The target is a tail fiber assembly protein from Enterobacterales.

Target sequence: MSVDYVGAIRDGFTAIKPLTSFDKWDGSKWVTDTEAQQAARIAEVTNQKTMLMAEATTMIAPLQDAKDGGYIDEEDIPVLTAWQKYRYALTKVDAAKPVWPERPA

Starting minibinder, the initial reference: SEKMKKLLIKIIDMNLAIFVKKAGDKEVEKLAKSVKNMVEEGKSAKEIRKEAKKLRDYVLKVLKGDKKAEAYVKYFKIALERFFRLQ

Computed backbone of the complex, before any changes:
Amino acid sequence: MSVDYVGAIRDGFTAIKPLTSFDKWDGSKWVTDTEAQQAARIAEVTNQKTMLMAEATTMIAPLQDAKDGGYIDEEDIPVLTAWQKYRYALTKVDAAKPVWPERPA
Amino acid sequence: SEKMKKLLIKIIDMNLAIFVKKAGDKEVEKLAKSVKNMVEEGKSAKEIRKEAKKLRDYVLKVLKGDKKAEAYVKYFKIALERFFRLQ
Repeated sequence: MSVDYVGAIRDGFTAIKPLTSFDKWDGSKWVTDTEAQQAARIAEVTNQKTMLMAEATTMIAPLQDAKDGGYIDEEDIPVLTAWQKYRYALTKVDAAKPVWPERPA
Repeated sequence: SEKMKKLLIKIIDMNLAIFVKKAGDKEVEKLAKSVKNMVEEGKSAKEIRKEAKKLRDYVLKVLKGDKKAEAYVKYFKIALERFFRLQ
């Protein structure tokens, strides 16, 4: 989709290139494909959300196992709770309008 | 952050203890102790990764088919790599 020139200068056209990877040709000029741009942002947020949830699980799983087994250190109980609340808050993050919860540490 | 580093070290230690407990194996115990010492001594990420890989491979061999062990191997790797990013 690379176009160096699309029309005569007299008709108001110049040598025109897309400004972003999300631009598409509408028959007259390059326009931002806002649907494609938004989809890319949603995918990026979704990937970040997935990564943060996986990281939260690495904190939670051993602490939860220790709690279930009756050997969790008392000082770690609030740490486990904070990470559980954080992971739950991550599930609520709207990919279209992300508001990220604060990481416990 | 210093708080996060200390927490990740604790999580790594808990994962190592879980490997030793589940495997009941002297080589797993030896490798787990080695990784723990290397983290505490501040060895390079490259050195620790090499030893940690030996540990993970051995744990998966000894505990072949144990789904919980497989999950903890993944958690251990994620926690360790996050620890390296904070160095």

All structures and binding changes here are computational predictions, not lab measurements.

Round 1 introduces p.Met4Val, p.Ile11Gln and p.Lys68Tyr into the binder. In helix 1, Met4 rests on target Met59, Trp83 and Ala105, and Ile11 on target Met59, Pro62 and Leu63. In helix 4, Lys68 forms a salt bridge with target Asp65. The mutations are predicted to make binding far worse. The variant has no reliable placement, perhaps partly because a polar amide suits the hydrophobic patch poorly.

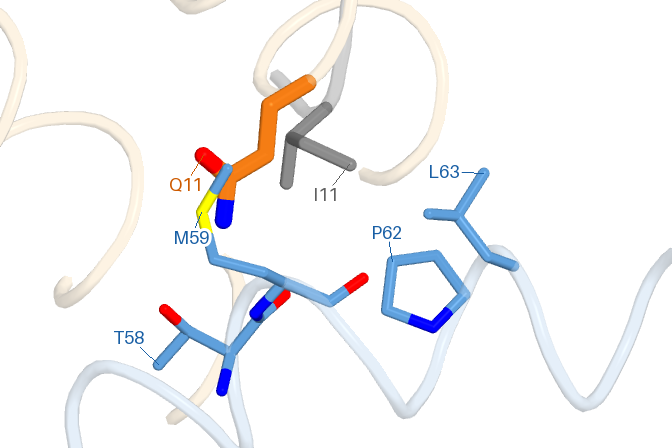
Binder p.Ile11Gln overlaid on the reference pose near target Thr58, Met59, Pro62 and Leu63, with the old side chain gray, the new one orange and target residues blue. Only one of the repeated predictions is pictured each time, with dashes for its possible hydrogen bonds; a bond that most other predictions lack is treated as absent in the text.

Round 2 pairs p.Lys10Gln with p.Arg82Glu. Binder Lys10, in helix 1, forms salt bridges with target Asp73, Glu75 and Asp76; Arg82, in helix 4, pairs with target Glu55 and lies against target Arg103. The variant shows a large loss in predicted affinity. Its pose is uncertain, but removing positive charge and adding a carboxylate probably suits these acidic sites badly.

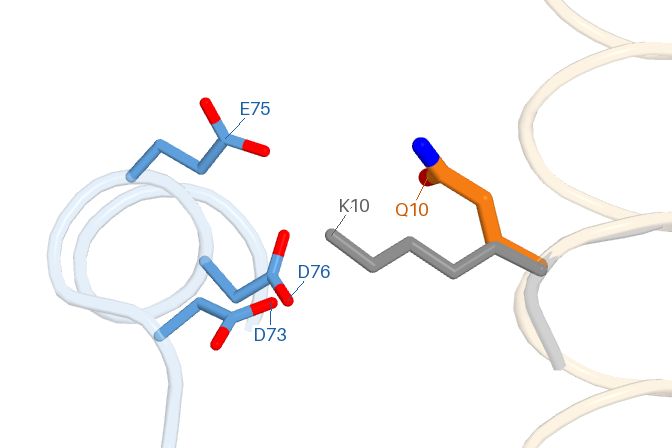
Binder p.Lys10Gln overlaid on the reference pose beside target Asp73, Glu75 and Asp76.

Round 3 combines p.Leu7Phe, p.Tyr75Glu and p.Arg82Pro. Binder Leu7 sits against target Met59, Val79 and Trp83, Tyr75 covers target Thr57, Thr58 and Ala61, and Arg82 pairs with target Glu55. Modelled affinity declines sharply, and no dependable complex emerges. Proline may disrupt helix 4, though its effect cannot be separated from the others.

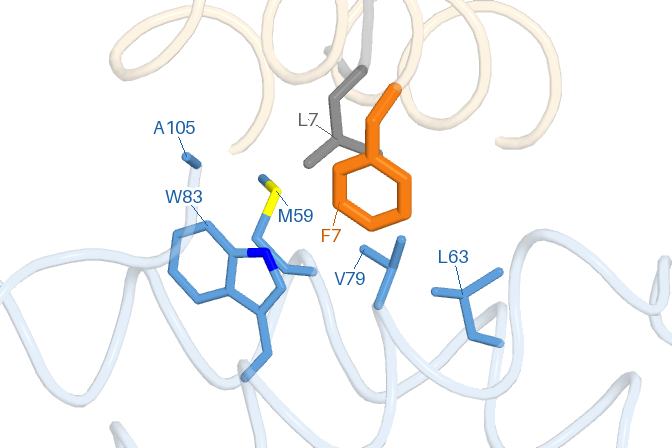
Binder p.Leu7Phe among target Met59, Leu63, Val79, Trp83 and Ala105.

Round 4 tests p.Met14Phe and p.Tyr75Ile. Binder Met14 lies on target Pro62 and Leu63, and Tyr75 on the target helix around Thr58. The pair makes the design bind much worse in the prediction. The new contacts are unresolved; a rigid ring may fit less easily than flexible methionine, and beta-branched isoleucine may sit awkwardly against the helix.

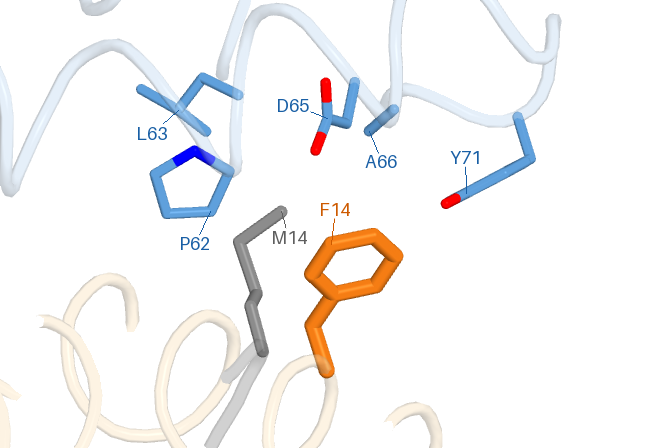
Binder p.Met14Phe near target Pro62, Leu63, Asp65, Ala66 and Tyr71.

Round 5 brings p.Leu7Ala and p.Leu8Lys. Both binder leucines touch target Met59, and Leu7 also reaches target Val79 and Trp83. The computed result is a large loss in affinity, with no settled binding mode. Shortening one leucine and replacing the other with a charged residue plausibly strips hydrophobic cover from target Met59.

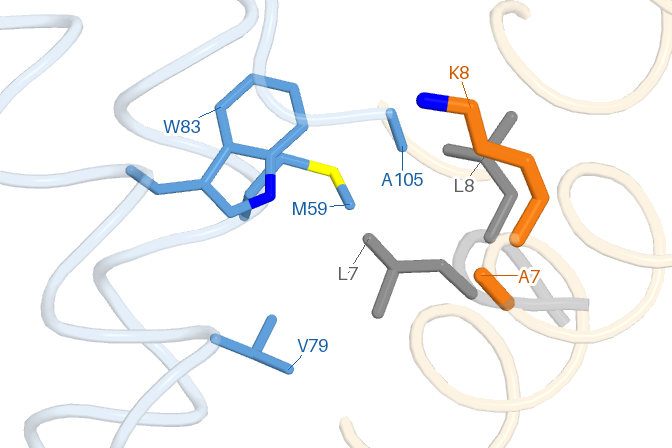
Binder p.Leu7Ala and p.Leu8Lys overlaid on the reference pose with target Met59, Val79, Trp83 and Ala105.

Round 6 makes p.Ser1Trp and p.Lys10Asn. Binder Ser1, in the terminal loop, grazes target Ala105, while Lys10 faces the target's acidic cluster. Predicted affinity falls steeply. The binder cannot be placed with confidence, and the loss of lysine's salt bridges is a likely contributor.

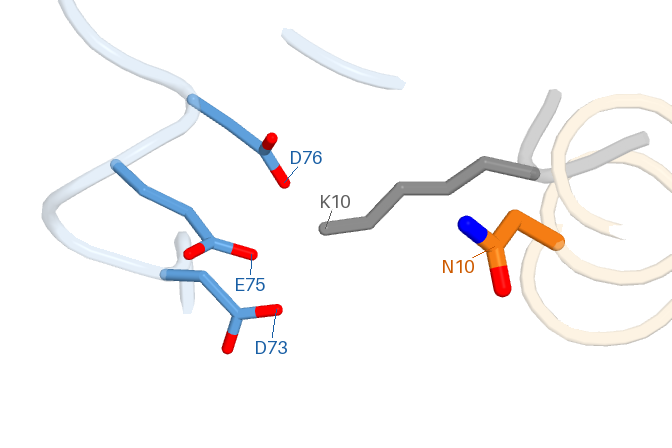
Binder p.Lys10Asn overlaid on the reference pose beside target Asp73, Glu75 and Asp76.

Round 7 is p.Ile18Leu alone, at a helix 1 position that only brushes target Pro62. The design is predicted to bind about as well as before, and the reference stays. Leu18 holds no stable contact, and binder Arg82 stops packing against target Arg103. This peripheral site seems to tolerate a similar aliphatic side chain.

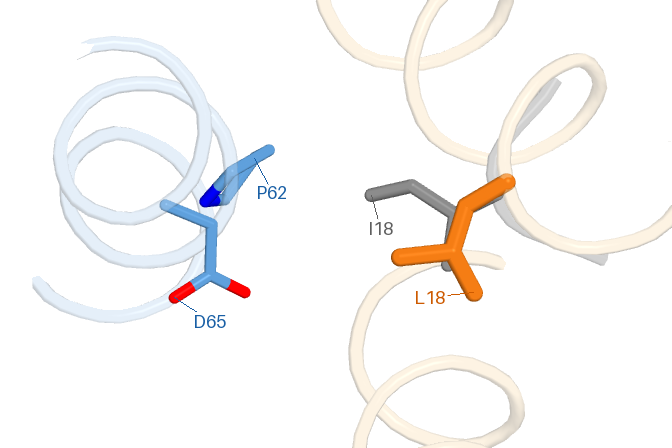
Binder p.Ile18Leu near target Pro62 and Asp65.

Round 8 combines p.Ser1Phe, p.Lys10Ala and p.Met14Tyr. The original residues respectively skim target Ala105, pair with the acidic cluster, and cover target Pro62 and Leu63. The variant shows a large loss in modelled affinity and no trustworthy pose. Missing charge at position 10 or an aromatic ring at 14 could be responsible, echoing earlier rounds.

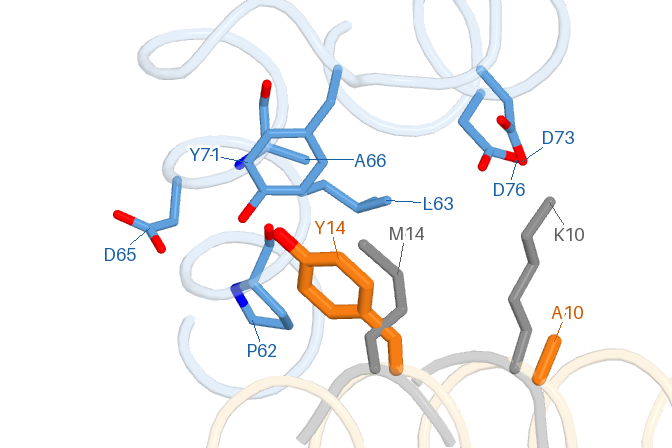
Binder p.Met14Tyr and p.Lys10Ala overlaid on the reference pose, with target residues including Pro62, Leu63, Asp73 and Asp76.

Round 9 tests p.Ser1Ala, p.Leu7Met and p.Leu8Phe. Binder Ser1 lies at the edge by target Ala105, and the leucines flank target Met59. Expected affinity declines, and the docking is uncertain. Both leucine replacements are hydrophobic, which suggests that shape also matters here.

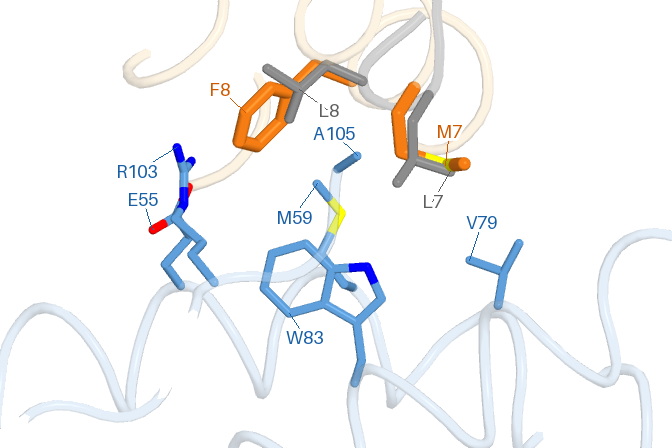
Binder p.Leu7Met and p.Leu8Phe with target Glu55, Met59, Val79, Trp83, Arg103 and Ala105.

Round 10 isolates p.Ile11Phe. Binder Ile11 nestles among target Met59, Pro62 and Leu63. The mutation makes predicted binding worse. No clear pose results, possibly because the ring is too bulky for the space that isoleucine fills.

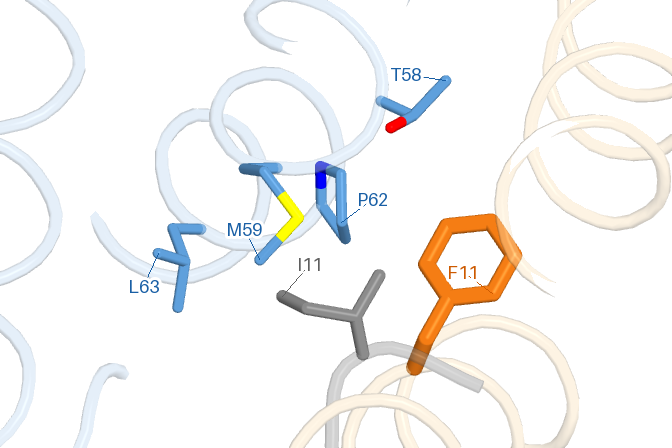
Binder p.Ile11Phe overlaid on the reference pose near target Thr58, Met59, Pro62 and Leu63.

Round 11 joins p.Leu7Phe and p.Leu8Lys, replacing the binder leucines on the patch formed by target Met59, Val79 and Trp83. The prediction is a large loss in affinity, without a reliable arrangement of the chains. Extra bulk at position 7 and charge at 8 may each disturb the packing.

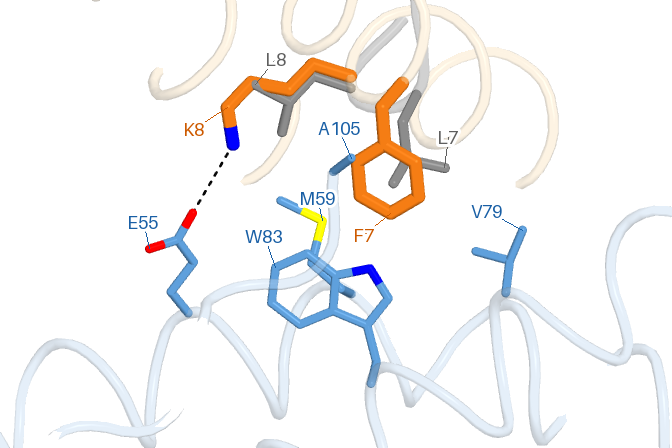
Binder p.Leu7Phe and p.Leu8Lys with target Glu55, Met59, Val79, Trp83 and Ala105.

Round 12 is p.Asn15Tyr alone. Binder Asn15, in helix 1, makes only glancing contact with target Pro62. Predicted affinity improves greatly, and the variant becomes the reference. Tyr15 packs against target Thr58 and Pro62 and hydrogen-bonds to the Thr58 backbone, so the ring probably covers surface that asparagine leaves unused. The gain comes even though binder Met4 leaves target Ala105 and binder Tyr72 loses both its contact with target Pro62 and its hydrogen bond to the target Ala61 backbone.

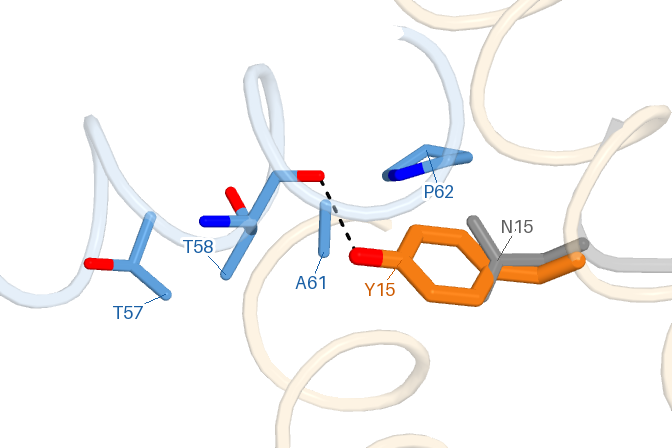
Binder p.Asn15Tyr beside target Thr57, Thr58, Ala61 and Pro62.

Round 13 applies p.Leu7Pro and p.Lys68Glu. Binder Leu7 now touches target Met59 and Val79, and Lys68 pairs with target Asp65. The mutations make the design bind far worse in the prediction, leaving its placement unresolved. Proline likely distorts helix 1, and glutamate may repel the target aspartate.

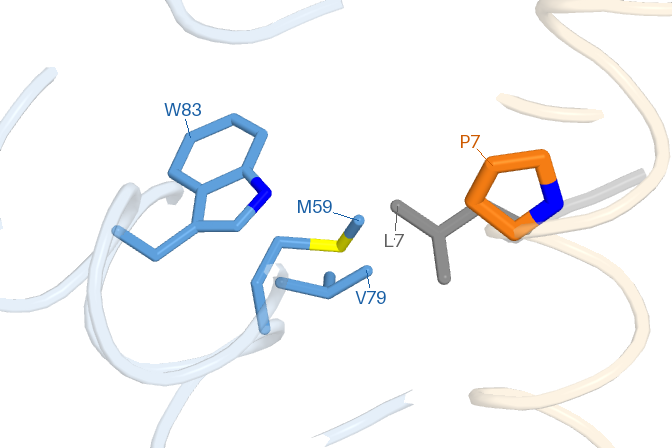
Binder p.Leu7Pro near target Met59, Val79 and Trp83.

Round 14 combines p.Val35Ile, p.Tyr75Ser and p.Arg82Leu. Binder Val35, in helix 2, has no persistent target contact; Tyr75 covers target Thr57, Thr58 and Ala61; and Arg82 lies against the like-charged target Arg103. The variant shows a gain in predicted affinity, and all three mutations enter the reference. Ile35 remains off the interface, Ser75 touches target Thr58, and Leu82 packs against target Glu55. Binder Met4 regains target Ala105, while Lys68 and Tyr72 let go of target Asp65, and Tyr72 of target Ala61. Relief of repulsion between the arginines is a plausible reason, but no variant isolates it.

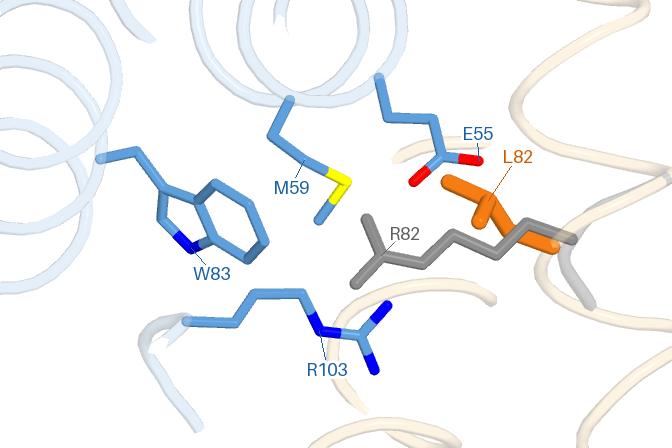
Binder p.Arg82Leu with target Glu55, Met59, Trp83 and Arg103.

Round 15 makes p.Tyr15Phe, removing the hydroxyl from the binder residue that hydrogen-bonds to the target Thr58 backbone. Modelled affinity holds roughly steady, and the reference keeps tyrosine. Phe15 lacks the hydrogen bond but still lies on target Thr58 and Pro62, suggesting that ring packing supplies most of the benefit.

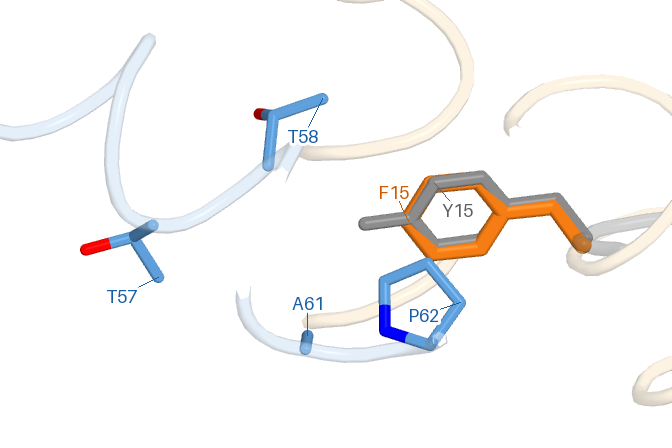
Binder p.Tyr15Phe beside target Thr57, Thr58, Ala61 and Pro62.

Round 16 pairs p.Lys3Arg with p.Ser75Asn. Binder Lys3, in helix 1, has no lasting target contact, and Ser75 touches target Thr58. Together the mutations are predicted to make the design bind better, and both join the reference. Arg3 grazes target Ala105, and Asn75 stays on target Thr58. Binder Lys68 recovers its salt bridge to target Asp65, and Tyr72 returns to target Ala61 and Asp65. Helix 4 may be better seated, although the mutated residues' own contacts do not explain the gain.

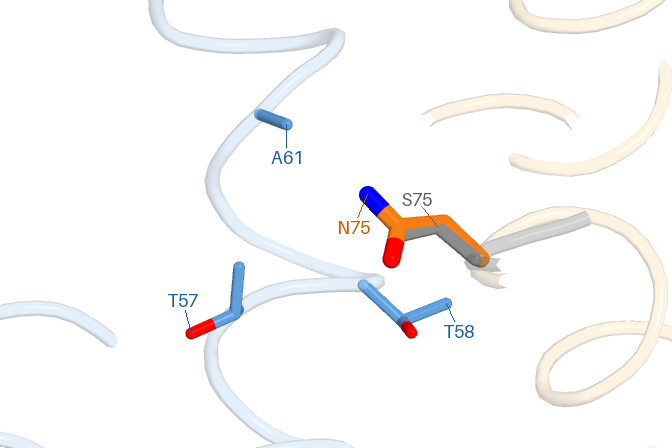
Binder p.Ser75Asn near target Thr57, Thr58 and Ala61.

Round 17 tests p.Leu7Met and p.Leu82Ala. Binder Leu7 rests on target Met59 and Val79, and Leu82 on target Glu55. The outcome is a large loss in computed affinity, with no dependable pose. Methionine may not reproduce leucine's branched fit, and alanine may be too short to reach the target.

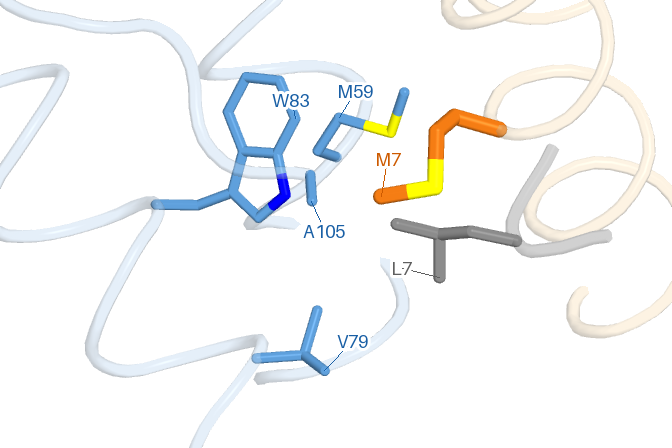
Binder p.Leu7Met among target Met59, Val79, Trp83 and Ala105.

Round 18 brings p.Arg3Glu, p.Leu8Phe and p.Leu82Thr. Binder Arg3 brushes target Ala105, Leu8 touches target Met59, and Leu82 meets target Glu55. Predicted affinity declines sharply, and the binder shifts. Glu3 has no stable partner, Phe8 lies on target Met59 and Pro62, and Thr82 only skims target Thr58 and Met59. Binder Met4 trades target Trp83 and Ala105 for Val79, while binder Leu7 trades target Met59 for Leu63 and Asp76. The larger ring may displace helix 1 as the smaller threonine loosens helix 4.

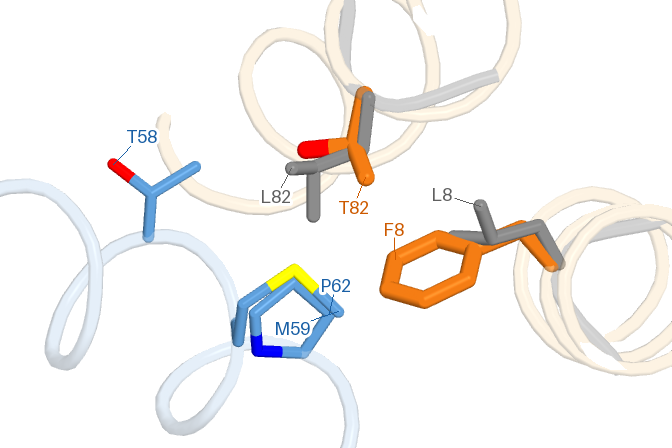
Binder p.Leu8Phe and p.Leu82Thr near target Thr58, Met59 and Pro62, with the old binder overlaid on the new pose.

Round 19 combines p.Ser1His, p.Tyr15Ser and p.Ile78Leu. Binder Ser1 now hydrogen-bonds to the target Ala105 backbone, Tyr15 engages target Thr58 and Pro62, and Ile78, in helix 4, rests on target Glu55 and Thr58. The mutations make modelled binding far worse. His1 loses steady contact, Ser15 scarcely reaches target Pro62, and Leu78 only grazes target Thr58. Binder Lys68 and Arg85 lose their salt bridges, and new contacts from binder Leu7 to target Trp83 and from binder Asn75 and Leu82 to target Thr58 do not compensate. Losing the ring at position 15 probably contributes, consistent with rounds 12 and 15.

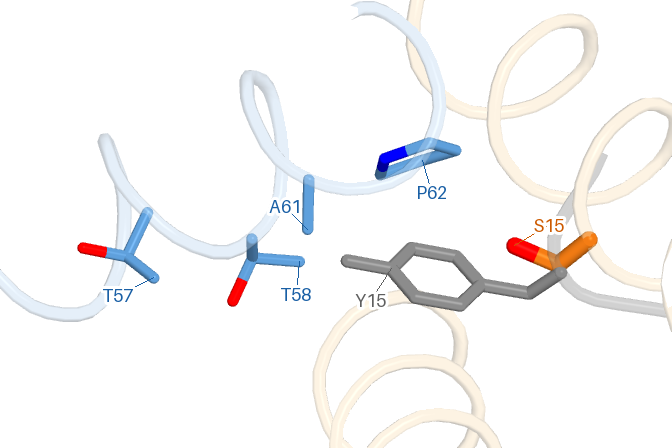
Binder p.Tyr15Ser beside target Thr57, Thr58, Ala61 and Pro62.

The best design is the round 16 reference, which differs from the start by p.Lys3Arg, p.Asn15Tyr, p.Val35Ile, p.Tyr75Asn and p.Arg82Leu. It is predicted to bind far better than the starting design, through a confidently modelled interface.

Final sequence: SERMKKLLIKIIDMYLAIFVKKAGDKEVEKLAKSIKNMVEEGKSAKEIRKEAKKLRDYVLKVLKGDKKAEAYVKNFKIALELFFRLQ

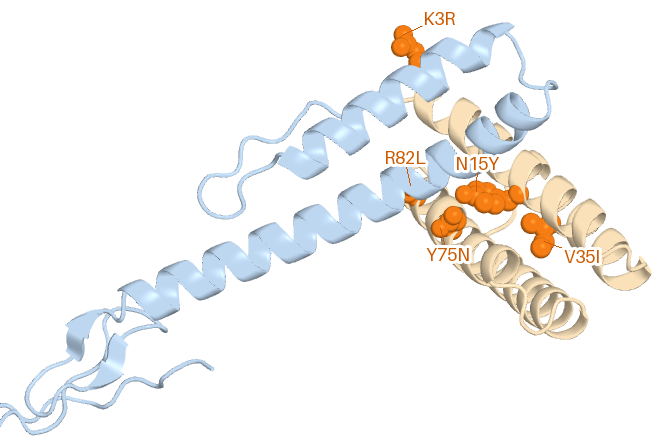
The whole final complex, with the target pale blue, the binder pale orange and side chains that differ from the start as orange spheres.

Against this target, the predictions favor a closely fitted hydrophobic face on binder helix 1, with Met4, Leu7, Leu8, Ile11 and Met14 covering target Met59, Pro62, Leu63, Val79 and Trp83. The clearest gain comes from an aromatic ring at binder position 15 over target Thr58 and Pro62, where tyrosine and phenylalanine serve about equally. A positive charge at position 10 appears to suit target Asp73, Glu75 and Asp76, while peripheral position 18 accepts isoleucine or leucine.

On binder helix 4, the favored design sets Lys68 and Tyr72 against target Asp65, a compact polar Asn75 and an aliphatic Ile78 against target Thr58, and an uncharged Leu82 and a salt-bridging Arg85 against target Glu55.

The predictions disfavor phenylalanine at binder position 11. With less certainty, because these mutations come in groups, they also argue against replacing the leucines at 7 and 8, neutralizing Lys10, placing a ring at 14, using small side chains at 15 or 82, putting proline in either contact helix, and pointing acidic residues at the target's carboxylates.